# Nanobody mutations against a Mut7-C RNAse domain-containing protein

The target was a Mut7-C RNAse domain-containing protein from Pseudomonadota.

Target sequence: MAPMPATTQMPLLFCDAMLASLARWLRAAGYDTSLAPASATDRAVLDTCRAQSRIVLTRDRHLAAHAGVCVHARLLAADRLDAQAVELTAALGIDWTRAPFSRCLLDNTPLHEATEQERQRVPPRARGLPGPFRACPLCGRLYWPGSHVRRMQSRLQQWHALARSTSPPG

Starting nanobody, numbered sequentially: QLQLVESGGGLVQAGGSMRLSCAASRNILSYAMGWHRQAPGKQRELVAKINYLEAGYADSVKGRFTISRDNTKNTVYLQMNSLKVEDTAVYYCAAADTSTAKLYWGQGTQVTVSS

Backbone model:
Amino acid sequence: MAPMPATTQMPLLFCDAMLASLARWLRAAGYDTSLAPASATDRAVLDTCRAQSRIVLTRDRHLAAHAGVCVHARLLAADRLDAQAVELTAALGIDWTRAPFSRCLLDNTPLHEATEQERQRVPPRARGLPGPFRACPLCGRLYWPGSHVRRMQSRLQQWHALARSTSPPG
Amino acid sequence: QLQLVESGGGLVQAGGSMRLSCAASRNILSYAMGWHRQAPGKQRELVAKINYLEAGYADSVKGRFTISRDNTKNTVYLQMNSLKVEDTAVYYCAAADTSTAKLYWGQGTQVTVSS
């Protein structure tokens, strides 16, 4: 089993196509996470991982074996999101509450504080919310603490708590 | 500094096809890439985006336009089919650094769709 990189920097992640939902949640927690489309070949995935020093997350044993030679890979035992969230905390130290909604769920781009012009696209009833108001600089998608974002933040908190209750200390 | 150079624009009749290219000055694997357009008198709008091979499109072009990337050539493409007069615009390539949110723009290429 290859050890995690020696640095304390956030891991760079790459989800295979079967893990699209997990990739969105990792982005929601603030992790830099690439996602392979269903049409991607194993070679395309491995080339990206090698070039970017990304940890491959997969449930495919064949891909994990090939990625393990070239870069770190994590073959996930769990098949459900809640269990995967706990597994990732235990294996990689993923903190589901680290930086919620700091990355675009759609394209992985770090979000910036919404400019005044960007805030004008927020529905008037939501503009009075305390924020933060954030926008993806690439696609323009806005994020603010409406009901959808609050539900997702609550889920991240639940995973954080669950991972602590099921992980041994240290 | 990342530099982006668009090419492939020009004049095309409605119903026609055109492919835009965006050549990057270095490796683009760590960038989310996109195409935006700005028609006269209008605000710049997202047309298509791609993170690795994961693509998304504006509703107005869905089914007609395809974004793709060739990482070995550090190039992003926009294949535009079934073109309409409303697609007339300057098309800009954009790259967003996935670690810093810094956004890079090309100079743009004019696409003119005639009836």

All structures here were predicted, and each effect came from comparing computed interface scores rather than from measurement.

## Leucine in place of Met33

Leucine in place of Met33, in CDR1, was predicted to be beneficial, and this design became the current lead. Both hydrophobic side chains only grazed the target's Leu138, so the contacts did not explain the gain.

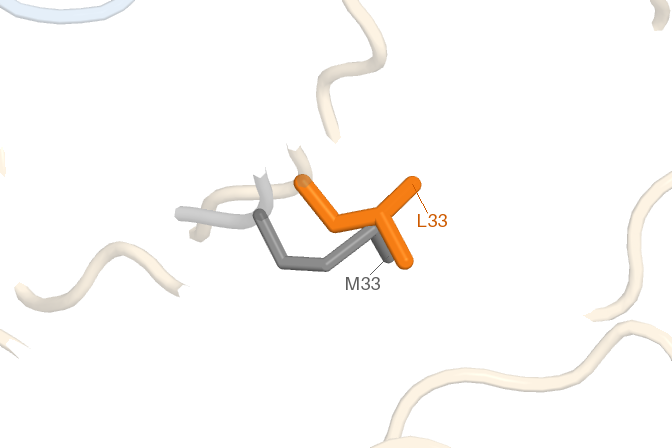
Leucine in place of Met33, with the old side chain gray and the new one orange; target residues, blue in close-ups, were too distant to draw. Throughout, dashed lines are the polar contacts of just the one model drawn; the text goes by what most predictions agree on, which may be fewer bonds.

## Valine in place of Asp97

With valine in place of Asp97, in CDR3, the predicted effect was strongly negative. Either residue merely brushed the target's Pro110. Aspartate may have supported the loop's shape, but the contacts offered no explanation.

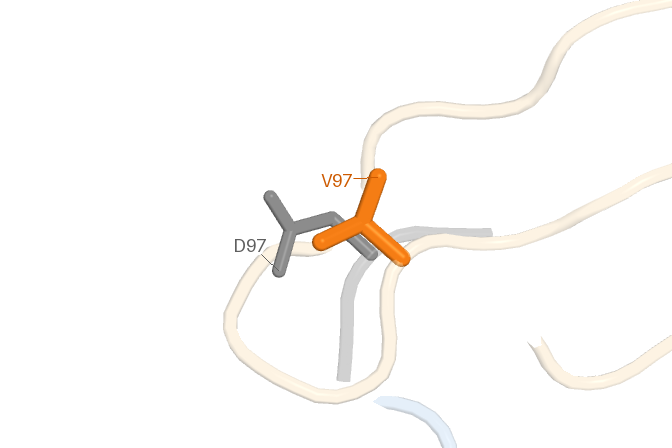
Valine in place of Asp97, with no target residue near enough to draw.

## Phenylalanine in place of Tyr52, glycine in place of Ala101

Phenylalanine in place of Tyr52 (CDR2) and glycine in place of Ala101 (CDR3) gave a design superior by the score, and both were carried forward.

Tyrosine had rested against the target's Thr48 and Gln52, hydrogen bonding to the latter. Phenylalanine, lacking the hydroxyl, settled against the target's Phe14, Ala36, Ala44 and Thr48, a largely nonpolar patch that plausibly suited a bare ring.

Glycine gave up alanine's packing against the target's Pro110 and only skimmed that loop. Meanwhile, the binder's Ala96 and Leu103 gained contacts with the target's Thr109 and Leu138, respectively, while its Leu53 left the target's Ala44. Neither mutation could be credited alone.

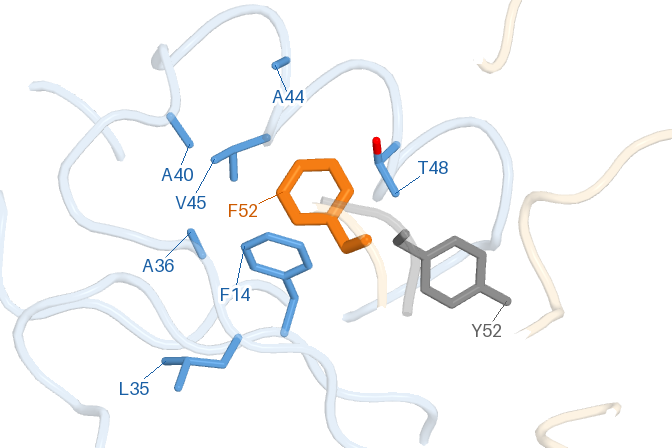
Phenylalanine in place of Tyr52, among the target's Phe14, Ala36, Ala44 and Thr48.

## Asparagine in place of Ser99, leucine in place of Thr100

Asparagine in place of Ser99 with leucine in place of Thr100 was predicted to be highly deleterious. Both CDR3 positions stayed at the fringe of the target's Pro110, and serine's faint contact with the target's Arg103 disappeared. In CDR2, Asn51 stopped packing against the target's Asp107, and Phe52 lost the target's Phe14 and Ala36, suggesting that the disturbance spread across the interface.

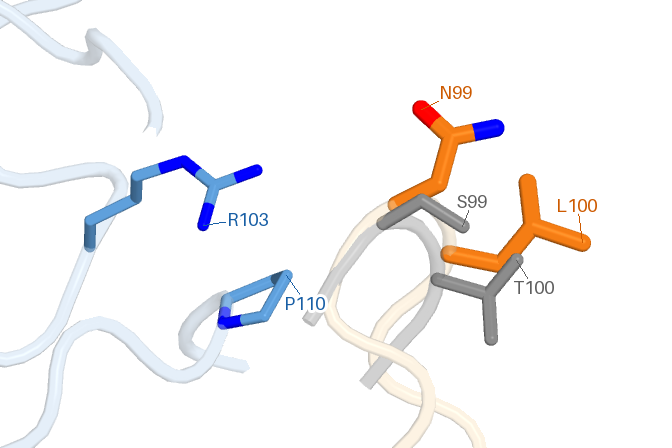
Asparagine in place of Ser99 and leucine in place of Thr100, near the target's Arg103 and Pro110.

## Aspartate in place of Asn51

Aspartate in place of Asn51, in CDR2, was far inferior to the current lead by the score. Asparagine had lain against the target's Asp107 and hydrogen bonded to its backbone. Aspartate instead formed a salt bridge with the target's Arg27, and the binder's Phe52 picked up the target's Ser34. These gains apparently could not offset losing a hydrogen bond donor and placing negative charge near an acidic residue.

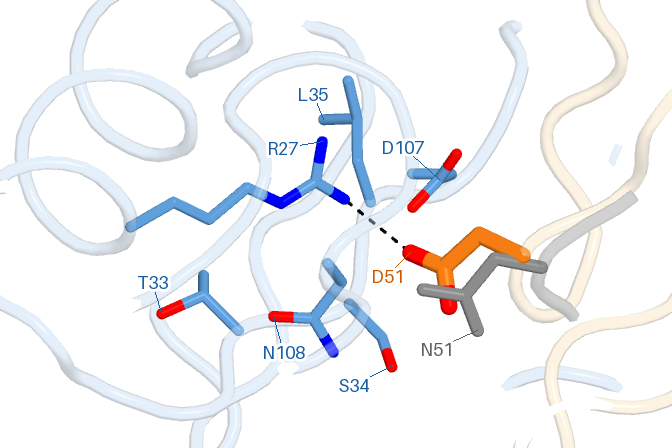
Aspartate in place of Asn51, with the target's Arg27, Ser34 and Asp107.

## Valine in place of Leu33, asparagine in place of Gly34

Valine in place of Leu33 and asparagine in place of Gly34 had a large negative predicted effect. The original CDR1 residues had lightly touched the target's Leu138, whereas the variant could not be reliably placed on the target. Crowding where glycine had been was one possible cause.

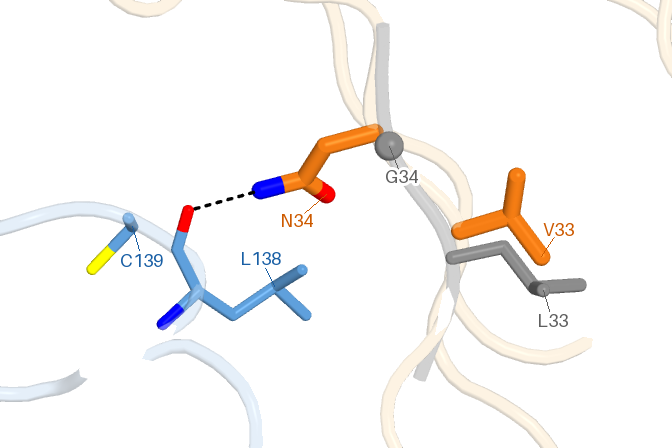
Valine in place of Leu33 and asparagine in place of Gly34, beside the target's Leu138 and Cys139.

## Phenylalanine in place of Ser99, asparagine in place of Gly101

In CDR3, phenylalanine in place of Ser99 plus asparagine in place of Gly101 was predicted to be strongly deleterious. The small originals had made glancing contacts around the target's Pro110. Larger side chains may not have fitted, but the modelled binding position was too uncertain to tell.

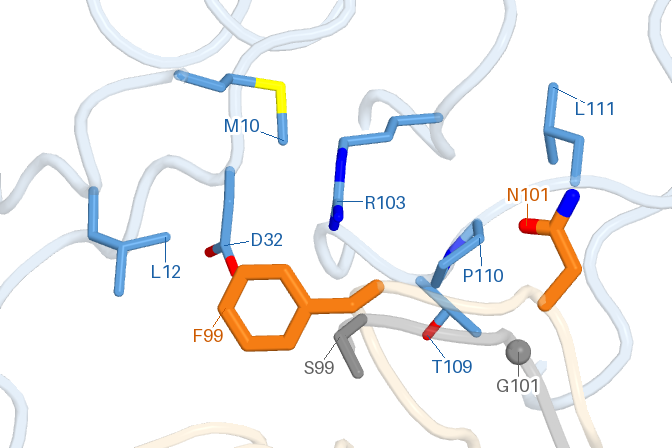
Phenylalanine in place of Ser99 and asparagine in place of Gly101, with the target's Arg103, Thr109 and Pro110.

## Lysine in place of Leu33, asparagine in place of Gly101

Pairing lysine in place of Leu33 with asparagine in place of Gly101 made the design much inferior by the score. No dependable arrangement of the complex emerged. Charge near the target's hydrophobic Leu138, or added bulk near its Thr109, Pro110 and Pro137, could have been responsible.

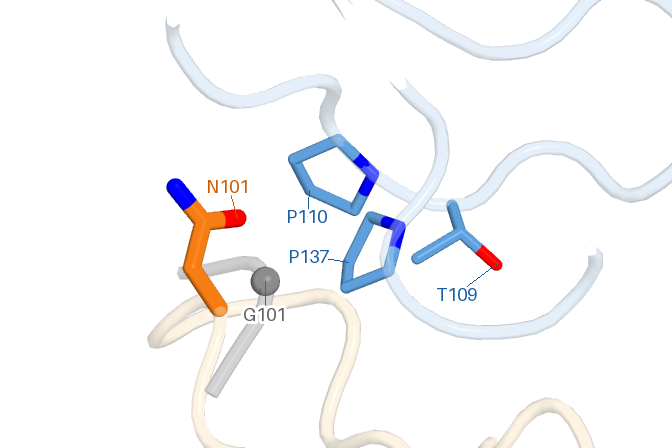
Asparagine in place of Gly101, with the target's Thr109, Pro110 and Pro137.

## Valine in place of Leu29, tryptophan in place of Leu33

For valine in place of Leu29 and tryptophan in place of Leu33, both in CDR1, the predicted effect was sharply negative. Valine preserved the packing and backbone hydrogen bond with the target's Gln52, and tryptophan still only grazed the target's Leu138. However, the binder's Lys49, Asn51 and Phe52 lost packing with the target's Cys139, Asp107 and Ala36, respectively. The bulky ring may have displaced CDR2, though it was not tested alone.

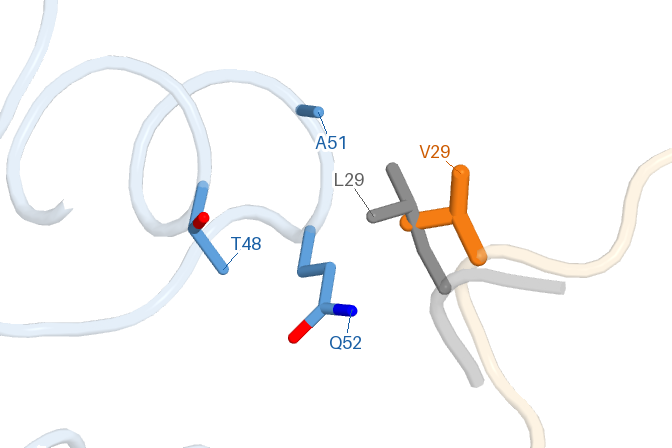
Valine in place of Leu29, beside the target's Thr48, Ala51 and Gln52.

## Aspartate in place of Gly101

Aspartate in place of Gly101 was, by itself, predicted to be severely deleterious. Glycine had skimmed the target's Thr109, Pro110 and Pro137, but the variant's placement was unreliable. This proline-rich surface probably offered little room or compensation for a charged side chain.

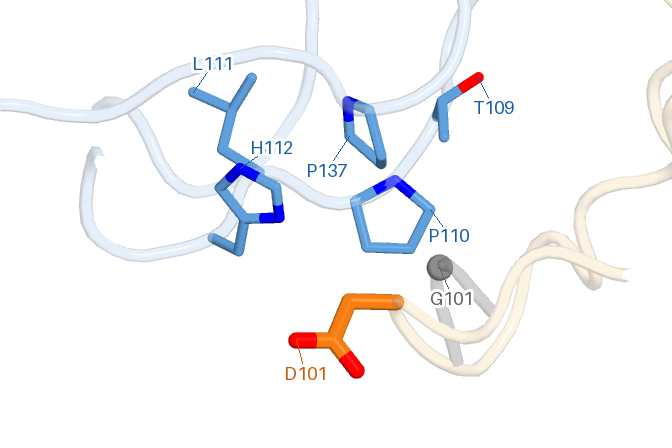
Aspartate in place of Gly101, with the target's Thr109, Pro110, His112 and Pro137.

## Lysine in place of Leu53, histidine in place of Ala96

Lysine in place of Leu53 (CDR2) and histidine in place of Ala96 (CDR3) left the design far inferior by the score. Leucine had leaned on the target's Pro37, and alanine on its Thr109. Larger, more polar residues may have spoiled either fit, although there was no trustworthy complex to inspect.

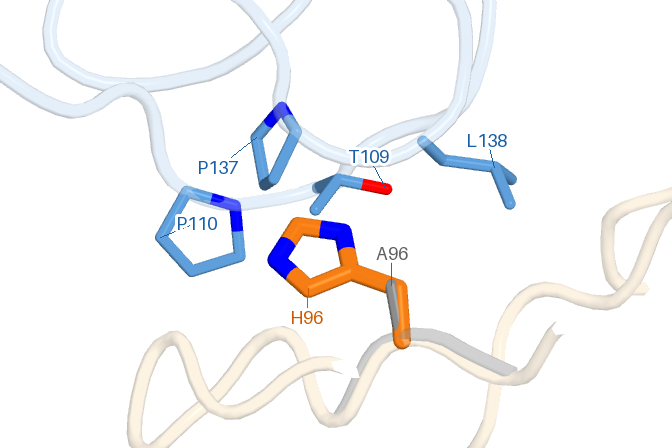
Histidine in place of Ala96, with the variant overlaid on the earlier design's pose near the target's Thr109, Pro110, Pro137 and Leu138.

## Glutamine in place of Asn51

Glutamine in place of Asn51 was predicted to be strongly beneficial, making this design the current lead. The hydrogen bond moved from the backbone of the target's Asp107 to its Ser34, while packing extended from its Asp107 to include Asn108. An extra methylene seemingly let the neutral amide bridge the target's strand and loop.

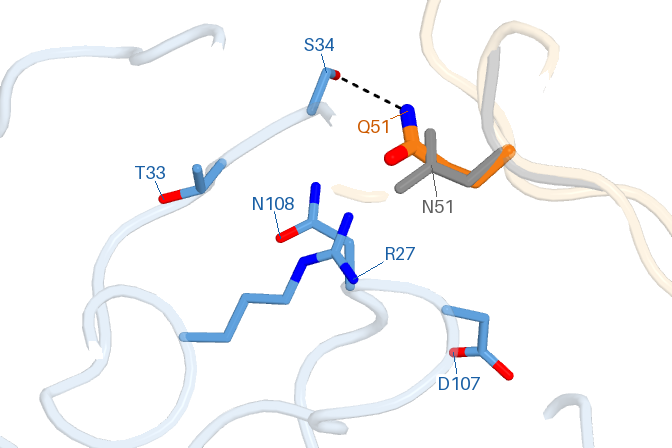
Glutamine in place of Asn51, with the target's Ser34, Asp107 and Asn108.

## Glycine in place of Leu53, serine in place of Glu54

Glycine in place of Leu53 with serine in place of Glu54, both in CDR2, had a strongly negative predicted effect. Glycine retained little of leucine's contact with the target's Pro37. Serine hydrogen bonded to the backbone of the target's Leu35, but gave up glutamate's packing there and its salt bridge to the target's Arg27. Elsewhere, the binder's Ala96 gained the target's Leu138, and its Phe52 lost the target's Val45. The shorter residues probably sacrificed more than they recovered.

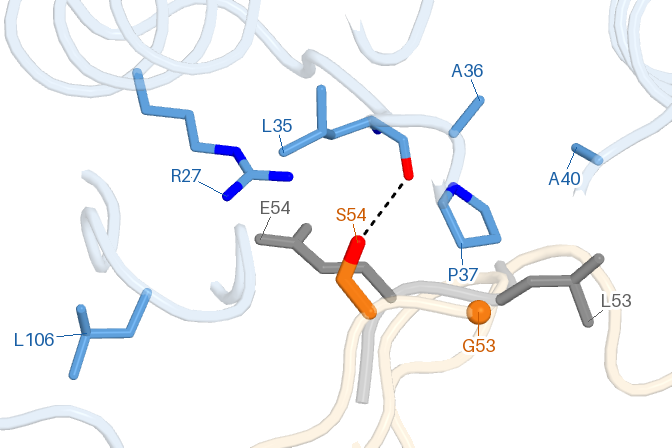
Glycine in place of Leu53 and serine in place of Glu54, near the target's Arg27, Leu35 and Pro37.

## Arginine in place of Gln51

Arginine in place of Gln51 was far inferior to the current lead by the score. Glutamine had linked the target's Ser34, Asp107 and Asn108, whereas the arginine design could not be positioned with any certainty. Its length, or its positive charge near the target's Arg27, may have interfered.

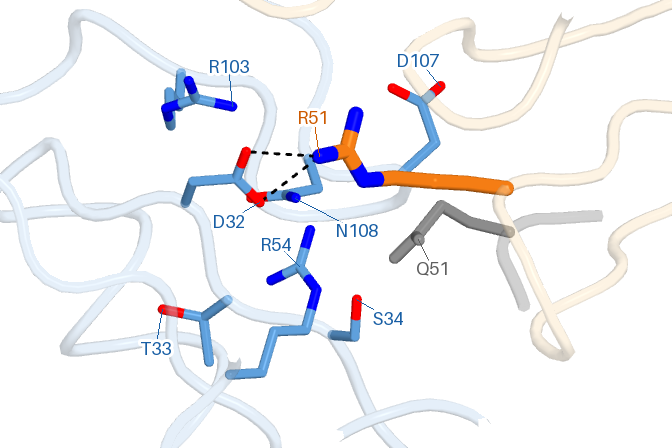
Arginine in place of Gln51, with the target's Asp32, Ser34, Asp107 and Asn108.

## Tryptophan in place of Leu33, leucine in place of Gly34

Tryptophan in place of Leu33 and leucine in place of Gly34 were together predicted to be highly deleterious. Light contacts with the target's Leu138 gave way to an uncertain binding arrangement. The added bulk may have distorted the nanobody's own CDR1.

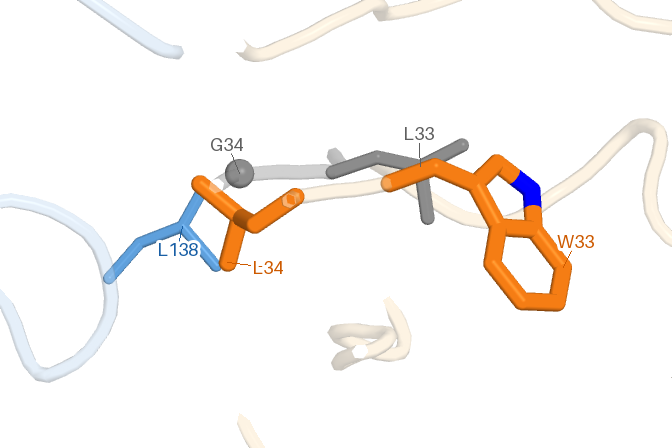
Tryptophan in place of Leu33 and leucine in place of Gly34, near the target's Leu138.

## Arginine in place of Phe52

With arginine in place of Phe52, the predicted effect was large and negative. In the current lead, the ring had nestled among the target's Phe14, Ala36, Pro37, Ala44, Val45 and Thr48. Arginine lay against the target's Leu35 instead, and the binder's Leu29 lost its packing with the target's Gln52. A charged group was presumably a poor match for the nonpolar patch.

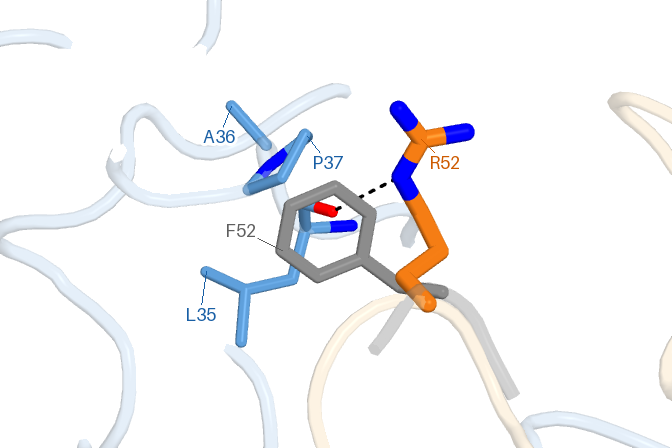
Arginine in place of Phe52, with the old binder overlaid on the new pose near the target's Leu35, Ala36 and Pro37.

## The resulting design

The best design combined leucine in place of Met33, glutamine in place of Asn51, phenylalanine in place of Tyr52 and glycine in place of Ala101. It was far superior to the start by the score, and its interface was predicted with confidence.

Final sequence: QLQLVESGGGLVQAGGSMRLSCAASRNILSYALGWHRQAPGKQRELVAKIQFLEAGYADSVKGRFTISRDNTKNTVYLQMNSLKVEDTAVYYCAAADTSTGKLYWGQGTQVTVSS

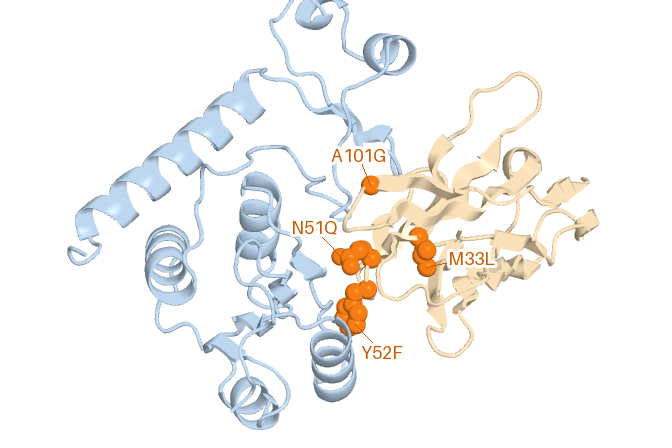
The whole final complex, with the target pale blue, the binder pale orange and side chains that differ from the start as orange spheres.

## What this target wants from a binder

The predictions favored an interface centered on CDR2. At binder position 51, that meant a neutral amide long enough to span the target's Ser34 and Asp107. At 52, it meant a nonpolar ring for the patch around the target's Phe14. Alongside them, the binder's hydrophobic Leu53 covered the target's Pro37, while its Lys49 and Glu54 formed salt bridges with the target's Asp107 and Arg27, respectively.

Around this core, the binder's Leu29 and Thr98 made backbone hydrogen bonds to the target's Gln52 and Arg103. Its His36 hydrogen bonded to the target's Pro137–Cys139 loop, which its nonpolar Leu46 and Leu103 also contacted. The favored design had leucine at 33, retained Asp97 and kept small residues at 34, 96, 99 and 101, although much of the evidence on size came from paired mutations.

The predictions argued against charge at binder positions 51, 52 and 101, extra bulk at 33 and 34, and shortening 53 and 54 together. They also urged caution at the fringes, where changing a residue that scarcely met the target could still carry a large predicted cost.